Target sequence: MDLFFRTFLPAAAEAGLAAPIMSRHLPILRQCVAADDATVLVARCTRPDAQVPGNYLLLLTSRRLVVTRQTRLLQRLSLHLNTELRHLNNITWAPDPRLPALELAATAVDGVRERYLLRVGRRQPVAQLDALLNQAFHGGGAAVPPVAESTRSARRTTFSPAVAV

Starting binder sequence: GARRLVAEVREAVEELSPAERREVVRFGRDPAPVANRVAARLRERYGPGSAAEERQVIELARVILLYEVDQKLQ

Structure prediction before any mutation:
């Protein structure tokens, strides 16, 4: 059992994904990610900028951001986004003030700002998504002092892999 | 929690024989009979869970079994 799947299954279960959804999306997701790529989080999401509501699934791994869409018409799956994280700029996330949700946004190489409203599962609080994103993008003991008590209470975090190392 | 449940289901699927895993292919890629066997073994080992937990066990086992079959057929 490869690392991707070993880490995908618990992340998807915590996100409250039903097994039919997992099985439907996995063939496409597997083709996008390496077997040794680790899942950071999985979430159902919506796109606040889309004119037509859609059912999206977002997969964040250590190396990639992949978003799939299930259409209503033929229940087909398509790739909406499939990119390496190093090709994204200005990755940001913040809890939604009204919904049990977190907005994740990133700028693709074509300059398009992709925004996703991640819905939390019943047993997955928004703070858990925030912690996973902080560990993924700020983990590893960056040069931030241990007692940096500045007024970062806004909790909006930014990661730009193309600019930083 | 969900992480512990996934770990227990994964372990139980790994305990299946190669012949039991091949049954999924034999039944037209229908993992349900083998997934029900996994659930029965976990129930024997840990006692019955809630209806929702037992359904989740079967569903997780189905995902794992289908994923393993798809990898072997490549």
């Amino acid at each position: 059992m490869d690392l991707f799947f070993r880490t995908f299954l618990p992340a998807a279960a915590e996100a409250g994904l039903a097994a039919p959804i997992m099985s439907r999306h996995l063939p496409i997701l597997r083709q996008c990610v390496a077997a040794d790529d680790a899942t950071v989080l999985v979430a159902r999401c919506t796109r606040p900028d889309a004119q037509v509501p859609g059912n999206y699934l977002l997969l964040l791994t250590s190396r990639r951001l992949v978003v799939t869409r299930q259409t209503r018409l033929l229940q087909r799956l398509s790739l909406h986004l499939n990119t390496e994280l190093r090709h994204l700029n200005n990755i940001t996330w913040a809890p939604d003030p009204r919904l049990p949700a977190l907005e994740l946004a990133a700028t693709a190489v074509d300059g398009v700002r992709e925004r996703y409203l991640l819905r939390v599962g019943r047993r997955q609080p928004v703070a858990q998504l925030d912690a996973l994103l902080n560990q993924a993008f700020h983990g590893g003991g960056a040069a931030v002092p241990p007692v940096a008590e500045s007024t970062r209470s806004a909790r909006r975090t930014t990661f730009s892999p193309a600019v930083a190392v | 929690g969900a992480r512990r449940l996934v770990a227990e289901v994964r372990e139980a699927v790994e305990e299946l024989s190669p012949a039991e895993r091949r049954e999924v292919v034999r039944f037209g890629r229908d993992p349900a009979p083998v997934a029900n066997r996994v659930a029965a073994r976990l129930r024997e080992r840990y006692g019955p869970g809630s209806a929702a937990e037992e359904r989740q066990v079967i569903e997780l086992a189905r995902v794992i079994l289908l994923y393993e079959v798809d990898q072997k057929l490549q």

The target is a PH (pleckstrin homology) domain-containing protein from Micromonosporaceae. Its site is mostly helical, with a nonpolar patch formed by M1, F5, L9, P10, A13, A19, M22 and L26, accompanied by the charged residues D2, R6, E14 and R30. The binder, a 74-residue minibinder, meets it with helix 1 (A2, R3, V6, R10) and helix 4 (E59, L60, V63, I64, Y67, Q71). Nothing here comes from measurement; every structure and every effect on binding is predicted.

## Mutant 1: E59Q/V63H

Problem: On binder helix 4, E59 rests against target A19, and V63 sits among target F5, L9, A19 and M22. How does E59Q/V63H change predicted binding?

Solution: It erodes predicted binding severely, and the starting design stays. The mutant cannot be placed reliably on the target. A larger, more polar histidine may fit poorly in the valine's nonpolar surroundings, but the effects of the two mutations cannot be separated.

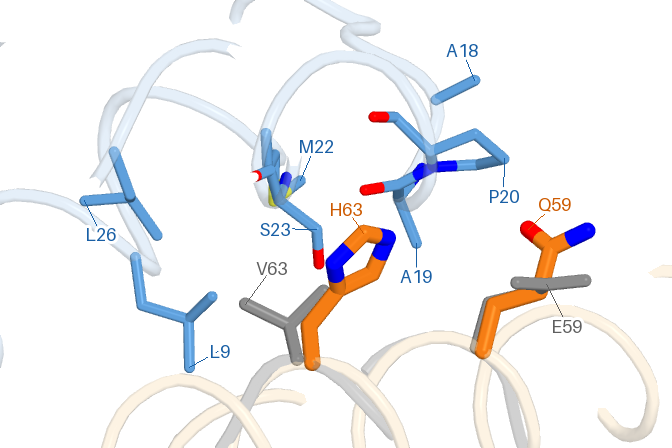
E59Q/V63H laid onto the earlier design's pose near target L9, A19 and M22, with old side chains gray, new ones orange and target residues blue. These views use one predicted model apiece and draw its polar contacts as dashes; some don't hold up in repeat predictions, and the text doesn't count them.

## Mutant 2: E59A/L66A

Problem: Binder E59 touches target A19, while L66, also on helix 4, only grazes target S23. Is E59A/L66A favourable or unfavourable for predicted binding?

Solution: Neither; it looks neutral and is not kept. Binder A59 just brushes target A19, and A66 has no lasting contact. Both original side chains seem peripheral to the interface.

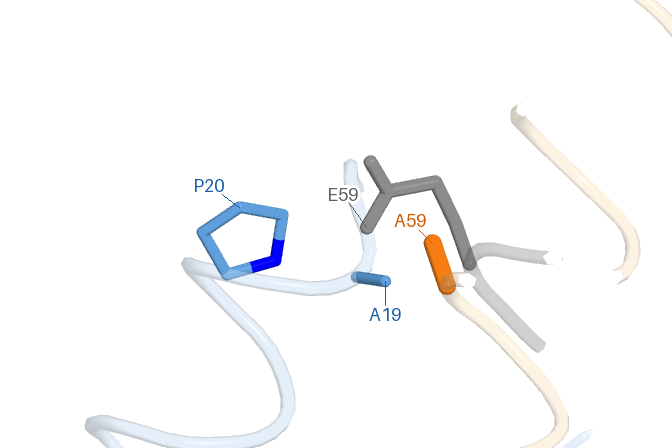
E59A beside target A19 and P20.

## Mutant 3: R10D

Problem: R10, on binder helix 1, lies against target M1 and R6. Does R10D outperform the starting design at binding?

Solution: No, it is predicted to underperform and is dropped. Binder D10 touches only target M1, although binder Y67 gains a hydrogen bond to target R30. Aspartate might seem a natural partner for target R6, but no salt bridge appears. A short, charged side chain probably suits the nonpolar surface around M1 poorly.

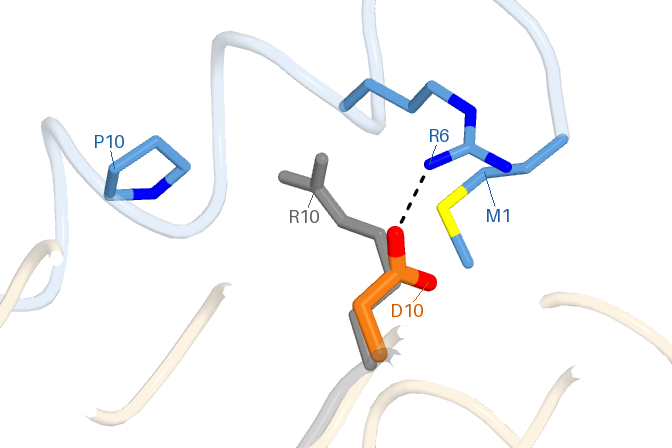
R10D with target M1, R6 and P10.

## Mutant 4: V63E

Problem: Binder V63 nestles against target F5, L9, A19 and M22. Would V63E strengthen the binder's grip?

Solution: No, it greatly weakens the predicted grip, so valine stays. No dependable arrangement of the complex emerges from which to read contacts. The likely cost is burying a carboxylate, which must shed water, among nonpolar side chains that cannot compensate for its charge.

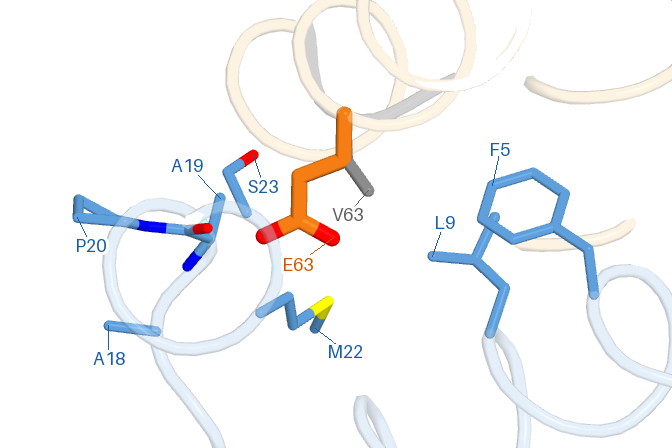
V63E laid onto the earlier design's pose, among target F5, L9, A19 and M22.

## Mutant 5: G1S/R10H

Problem: G1, in a loop at the binder's N-terminus, has no regular target contact, while binder R10 touches target M1 and R6. What does G1S/R10H do to binding?

Solution: It boosts predicted binding and becomes the best design so far. Binder S1 remains uninvolved, and H10 keeps target M1 while trading R6 for F5. Ring packing and the removal of a positive charge near target R6 could both help, though neither mutation can be credited alone.

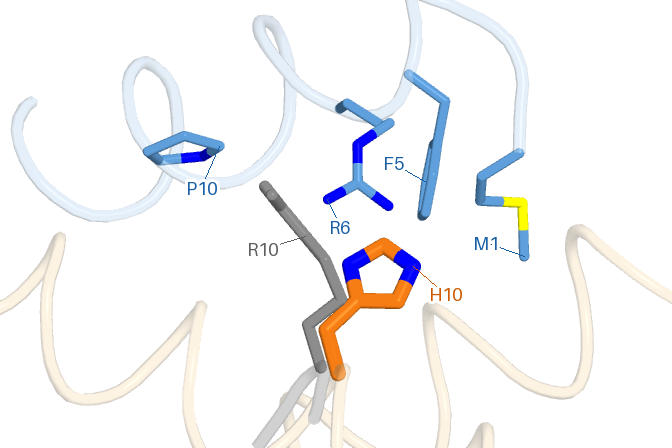
R10H with target M1, F5, R6 and P10.

## Mutant 6: R62K

Problem: R62, on binder helix 4, makes no persistent contact with the target. Is R62K favourable or unfavourable for binding?

Solution: Favourable, by prediction, and it joins G1S/R10H in the best design so far. K62 does not engage the target either. Elsewhere, binder E59 loses its packing against target A19, and binder L60 against target L9. These contacts do not explain the gain.

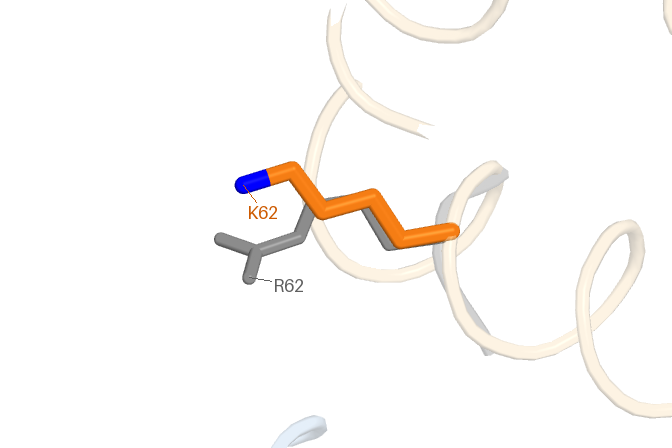
R62K, with no target residue near enough to be drawn.

## Mutant 7: H10I

Problem: Binder H10 leans on target M1 and F5. Does H10I outperform the best design so far at binding?

Solution: Yes, it is predicted to outperform, and I10 is carried forward. It touches target M1 and L9, while binder Y67 and E68 lose contact with M1. A fully nonpolar, branched side chain probably matches the methionine and leucine better than the polar or charged residues tried here.

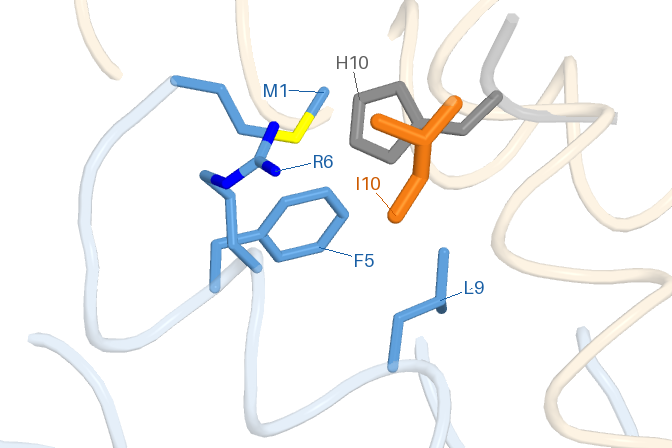
H10I with target M1, F5, R6 and L9.

## Mutant 8: Y67S

Problem: Y67, on binder helix 4, hydrogen-bonds to target D2 and R30 and packs against both, as well as F5 and L26. Would Y67S tighten the binder's hold?

Solution: No, the predicted hold is far weaker, and tyrosine stays. S67 keeps contact with target F5 and a hydrogen bond to R30, but loses D2 and L26. Binder Q71 picks up a hydrogen bond to target D2 and packing against R30, and binder I64 reaches target M1. These additions apparently cannot replace the ring's broad surface and reach.

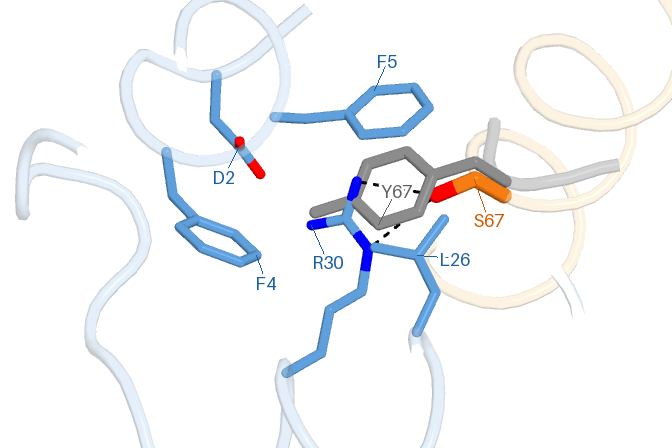
Y67S with target D2, F5, L26 and R30.

## Mutant 9: Q71F

Problem: Q71, late in binder helix 4, hydrogen-bonds to target R30. How does Q71F affect binding?

Solution: It leaves predicted binding about as it is and is not adopted. F71 lies against target R30 without the hydrogen bond. Aromatic rings pack well with arginine, so one interaction may simply replace another of similar value.

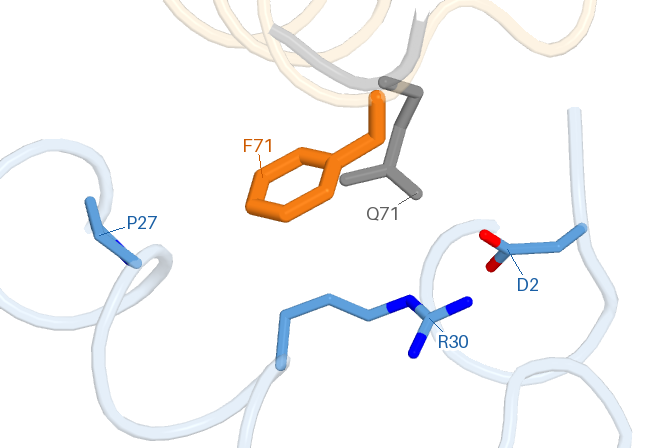
Q71F with target D2, P27 and R30.

## Mutant 10: K62L

Problem: Binder K62 has no stable partner on the target. Is K62L favourable or unfavourable for binding?

Solution: Unfavourable, according to the prediction, so lysine remains. L62 also lacks a lasting target contact, leaving the result unexplained by the interface. Leucine may be less comfortable if this position faces solvent, but that would not account for lysine's advantage over arginine.

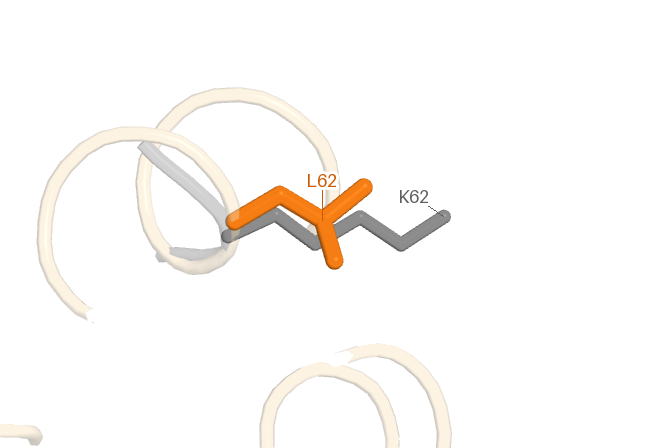
K62L, with no target residue close enough to appear.

## Mutant 11: E59D

Problem: Binder E59 now only skims target A19. Does E59D outperform the best design so far at binding?

Solution: No, they are predicted to perform alike, and E59 is retained. D59 settles against target A19, while binder L60 loses contact with target M22. The changes may offset each other, and the result fits the earlier suggestion that position 59 is peripheral.

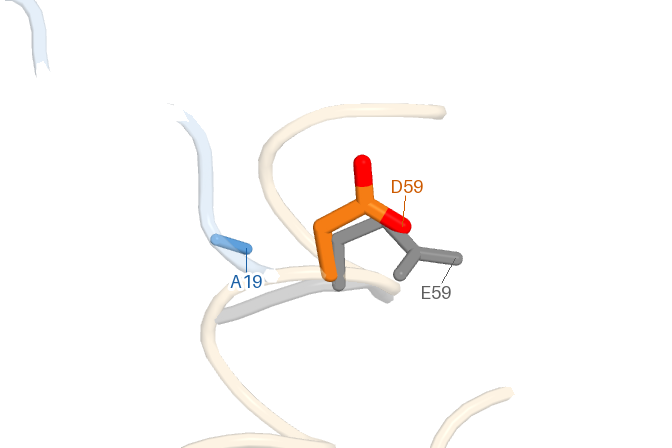
E59D beside target A19.

## Mutant 12: R3W

Problem: R3, on binder helix 1, packs against target P10 and E14 and forms a salt bridge with that glutamate. Would R3W strengthen the grip?

Solution: No, it weakens the modelled grip and is discarded. W3 still touches target P10 but loses both interactions with target E14. Charge pairing seems to be worth more here than a large aromatic surface.

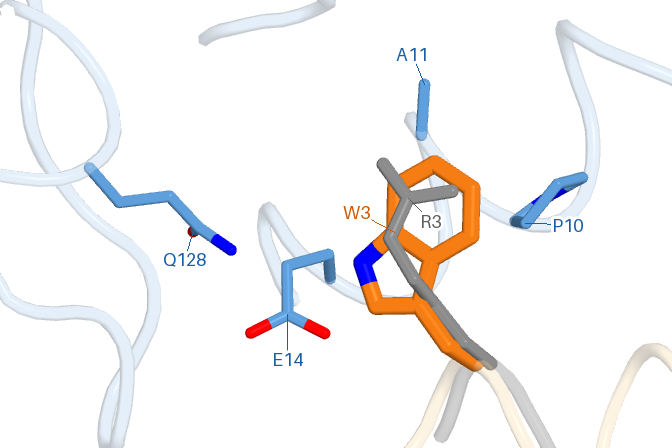
R3W with target P10, A11, E14 and Q128.

## Mutant 13: V6L

Problem: V6, on binder helix 1, sits against target L9 and P10. How does V6L change binding?

Solution: It erodes predicted binding sharply and is not kept. L6 touches the same two residues, but binder A2 loses target A13 and binder I10 loses target M1, while binder L60 gains target A19. Losses on both sides of position 6 suggest that the longer side chain props helix 1 away from the target.

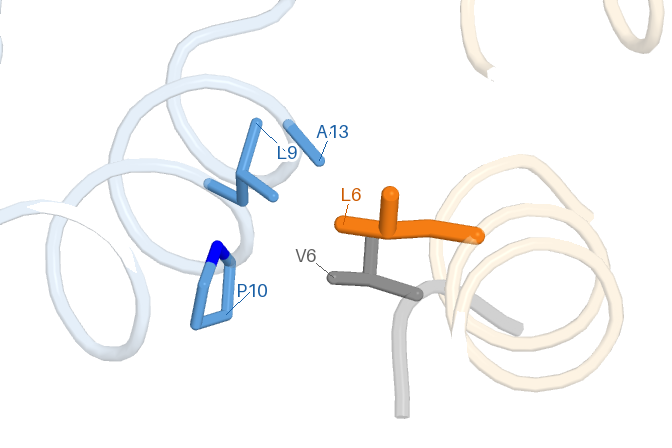
V6L with target L9, P10 and A13.

## Mutant 14: V63Y

Problem: In the best design so far, binder V63 contacts target F5, A19 and M22. Is V63Y favourable or unfavourable for binding?

Solution: Strongly unfavourable in the prediction, so V63 remains. The mutant's position on the target is too uncertain to assign contacts. Tyrosine is probably too bulky for the space that valine occupies.

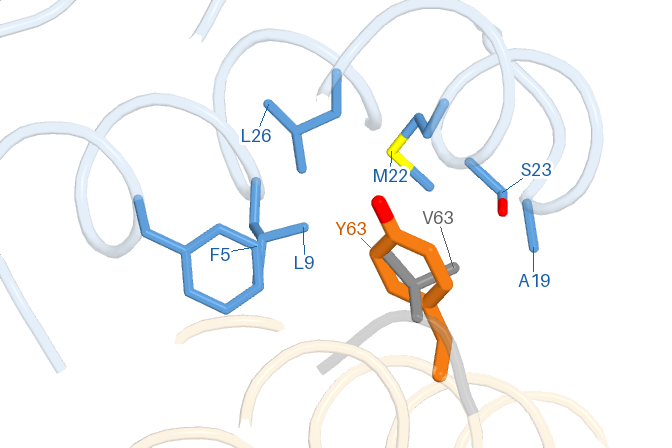
V63Y with target F5, L9, A19 and M22.

## Mutant 15: Y67L

Problem: Binder Y67 spans target D2, F5, L26 and R30, hydrogen-bonding to the two charged residues. Does Y67L outperform the best design so far at binding?

Solution: No, it is predicted to underperform by a wide margin and is dropped. L67 touches target F5, L9 and L26 but makes neither hydrogen bond. Binder I10 loses target L9, and binder V63 and I64 lose target F5, although binder Q71 gains a hydrogen bond to target D2. Taken with Y67S, this suggests that the position needs both a ring and a polar tip.

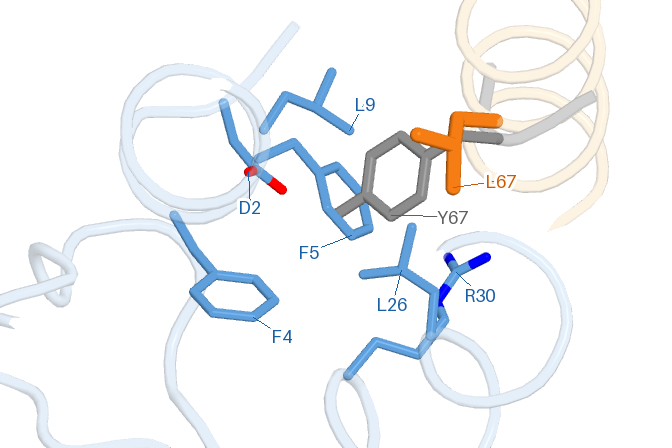
Y67L with target D2, F5, L9, L26 and R30.

## Mutant 16: Q71Y

Problem: Binder Q71 shares a hydrogen bond with target R30. Would Q71Y give the binder a firmer grip?

Solution: No, predicted binding stays roughly where it is, and glutamine is kept. Like phenylalanine, Y71 exchanges the hydrogen bond for packing against target R30. This position appears to accept either kind of interaction.

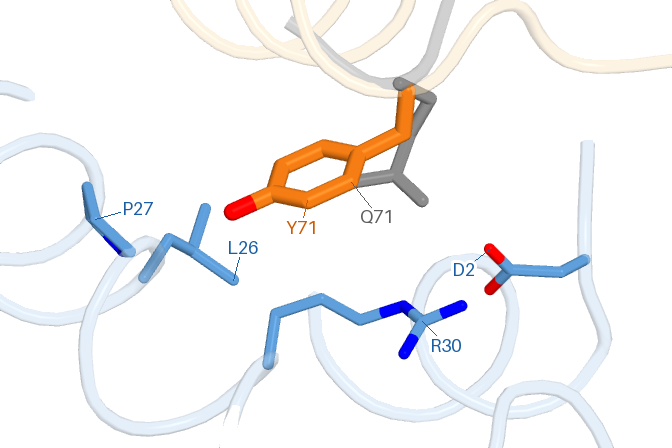
Q71Y with target D2, L26, P27 and R30.

## Mutant 17: V6A

Problem: Binder V6 rests on target L9 and P10. What effect does V6A have on binding?

Solution: It boosts predicted binding and enters the best design so far. A6 keeps both contacts, binder I10 adds target R6 and P10, and binder V63 regains target L9. A smaller side chain probably lets helix 1 settle closer, which also fits the large loss with leucine. Alanine's strong preference for helices may contribute.

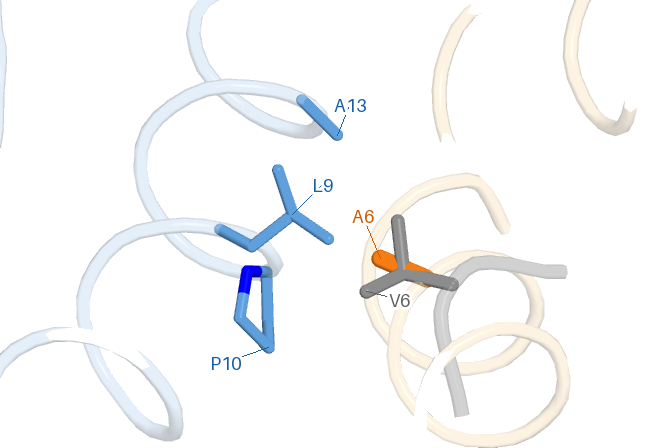
V6A with target L9, P10 and A13.

## Mutant 18: V63A

Problem: Binder V63 touches target F5, L9, A19 and M22. Is V63A favourable or unfavourable for binding?

Solution: Highly unfavourable for predicted binding, and valine stays. A63 makes only glancing contact with target F5 and S23. Alanine probably leaves the nonpolar hollow underfilled, so this position seems as sensitive to lost volume as to added bulk or charge.

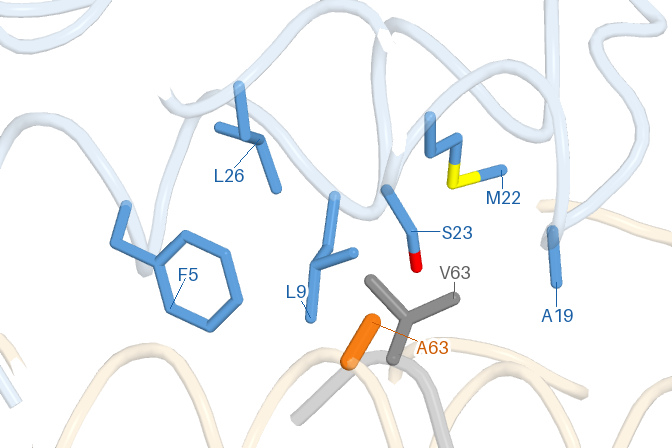
V63A with target F5, L9, A19, M22 and S23.

## The best design

The best design overall is mutant 17, which carries G1S/V6A/R10I/R62K relative to the start. It is predicted to bind far better than the starting design, and its interface is modelled with confidence.

Final binder sequence: SARRLAAEVIEAVEELSPAERREVVRFGRDPAPVANRVAARLRERYGPGSAAEERQVIELAKVILLYEVDQKLQ

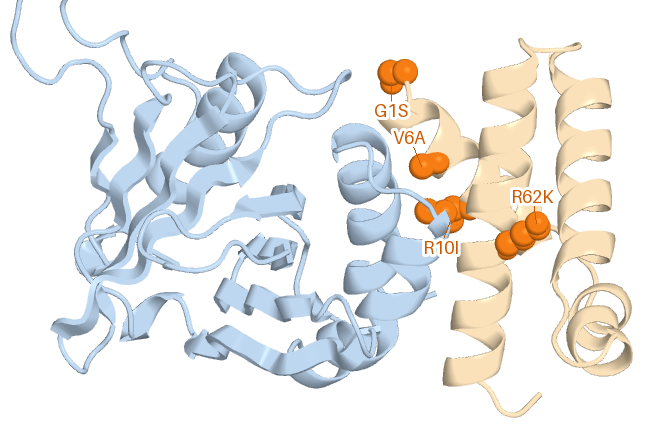
The whole final complex, with the target pale blue, the binder pale orange and the side chains that differ from the start as orange spheres.

## What this target wants from a binder

The predictions favour closely fitted nonpolar side chains over target F5, L9 and M22, with polar partners for the charged residues nearby. On binder helix 4, V63 and Y67 carry the interface, with L60 and I64 packing alongside. Position 63 favours a nonpolar residue of valine's size. Position 67 favours tyrosine, which covers target F5 and L26 while hydrogen-bonding to target D2 and R30.

On binder helix 1, the predictions favour a small alanine at position 6, a nonpolar isoleucine at position 10, and arginine at position 3 to pair with target E14. The binder's own E14 forms a salt bridge with target R6 in the final model, though no mutant tests its value. Binder positions 59, 66 and 71 appear tolerant of the mutations tried, while position 62 prefers lysine for reasons the contacts do not reveal.

The binder changes to avoid, by these predictions, are extra bulk at position 6, aspartate at 10, loss of the salt bridge at 3, leucine at 62, a much larger, smaller or charged residue at 63, and a replacement at 67 that offers only polarity or only nonpolar packing.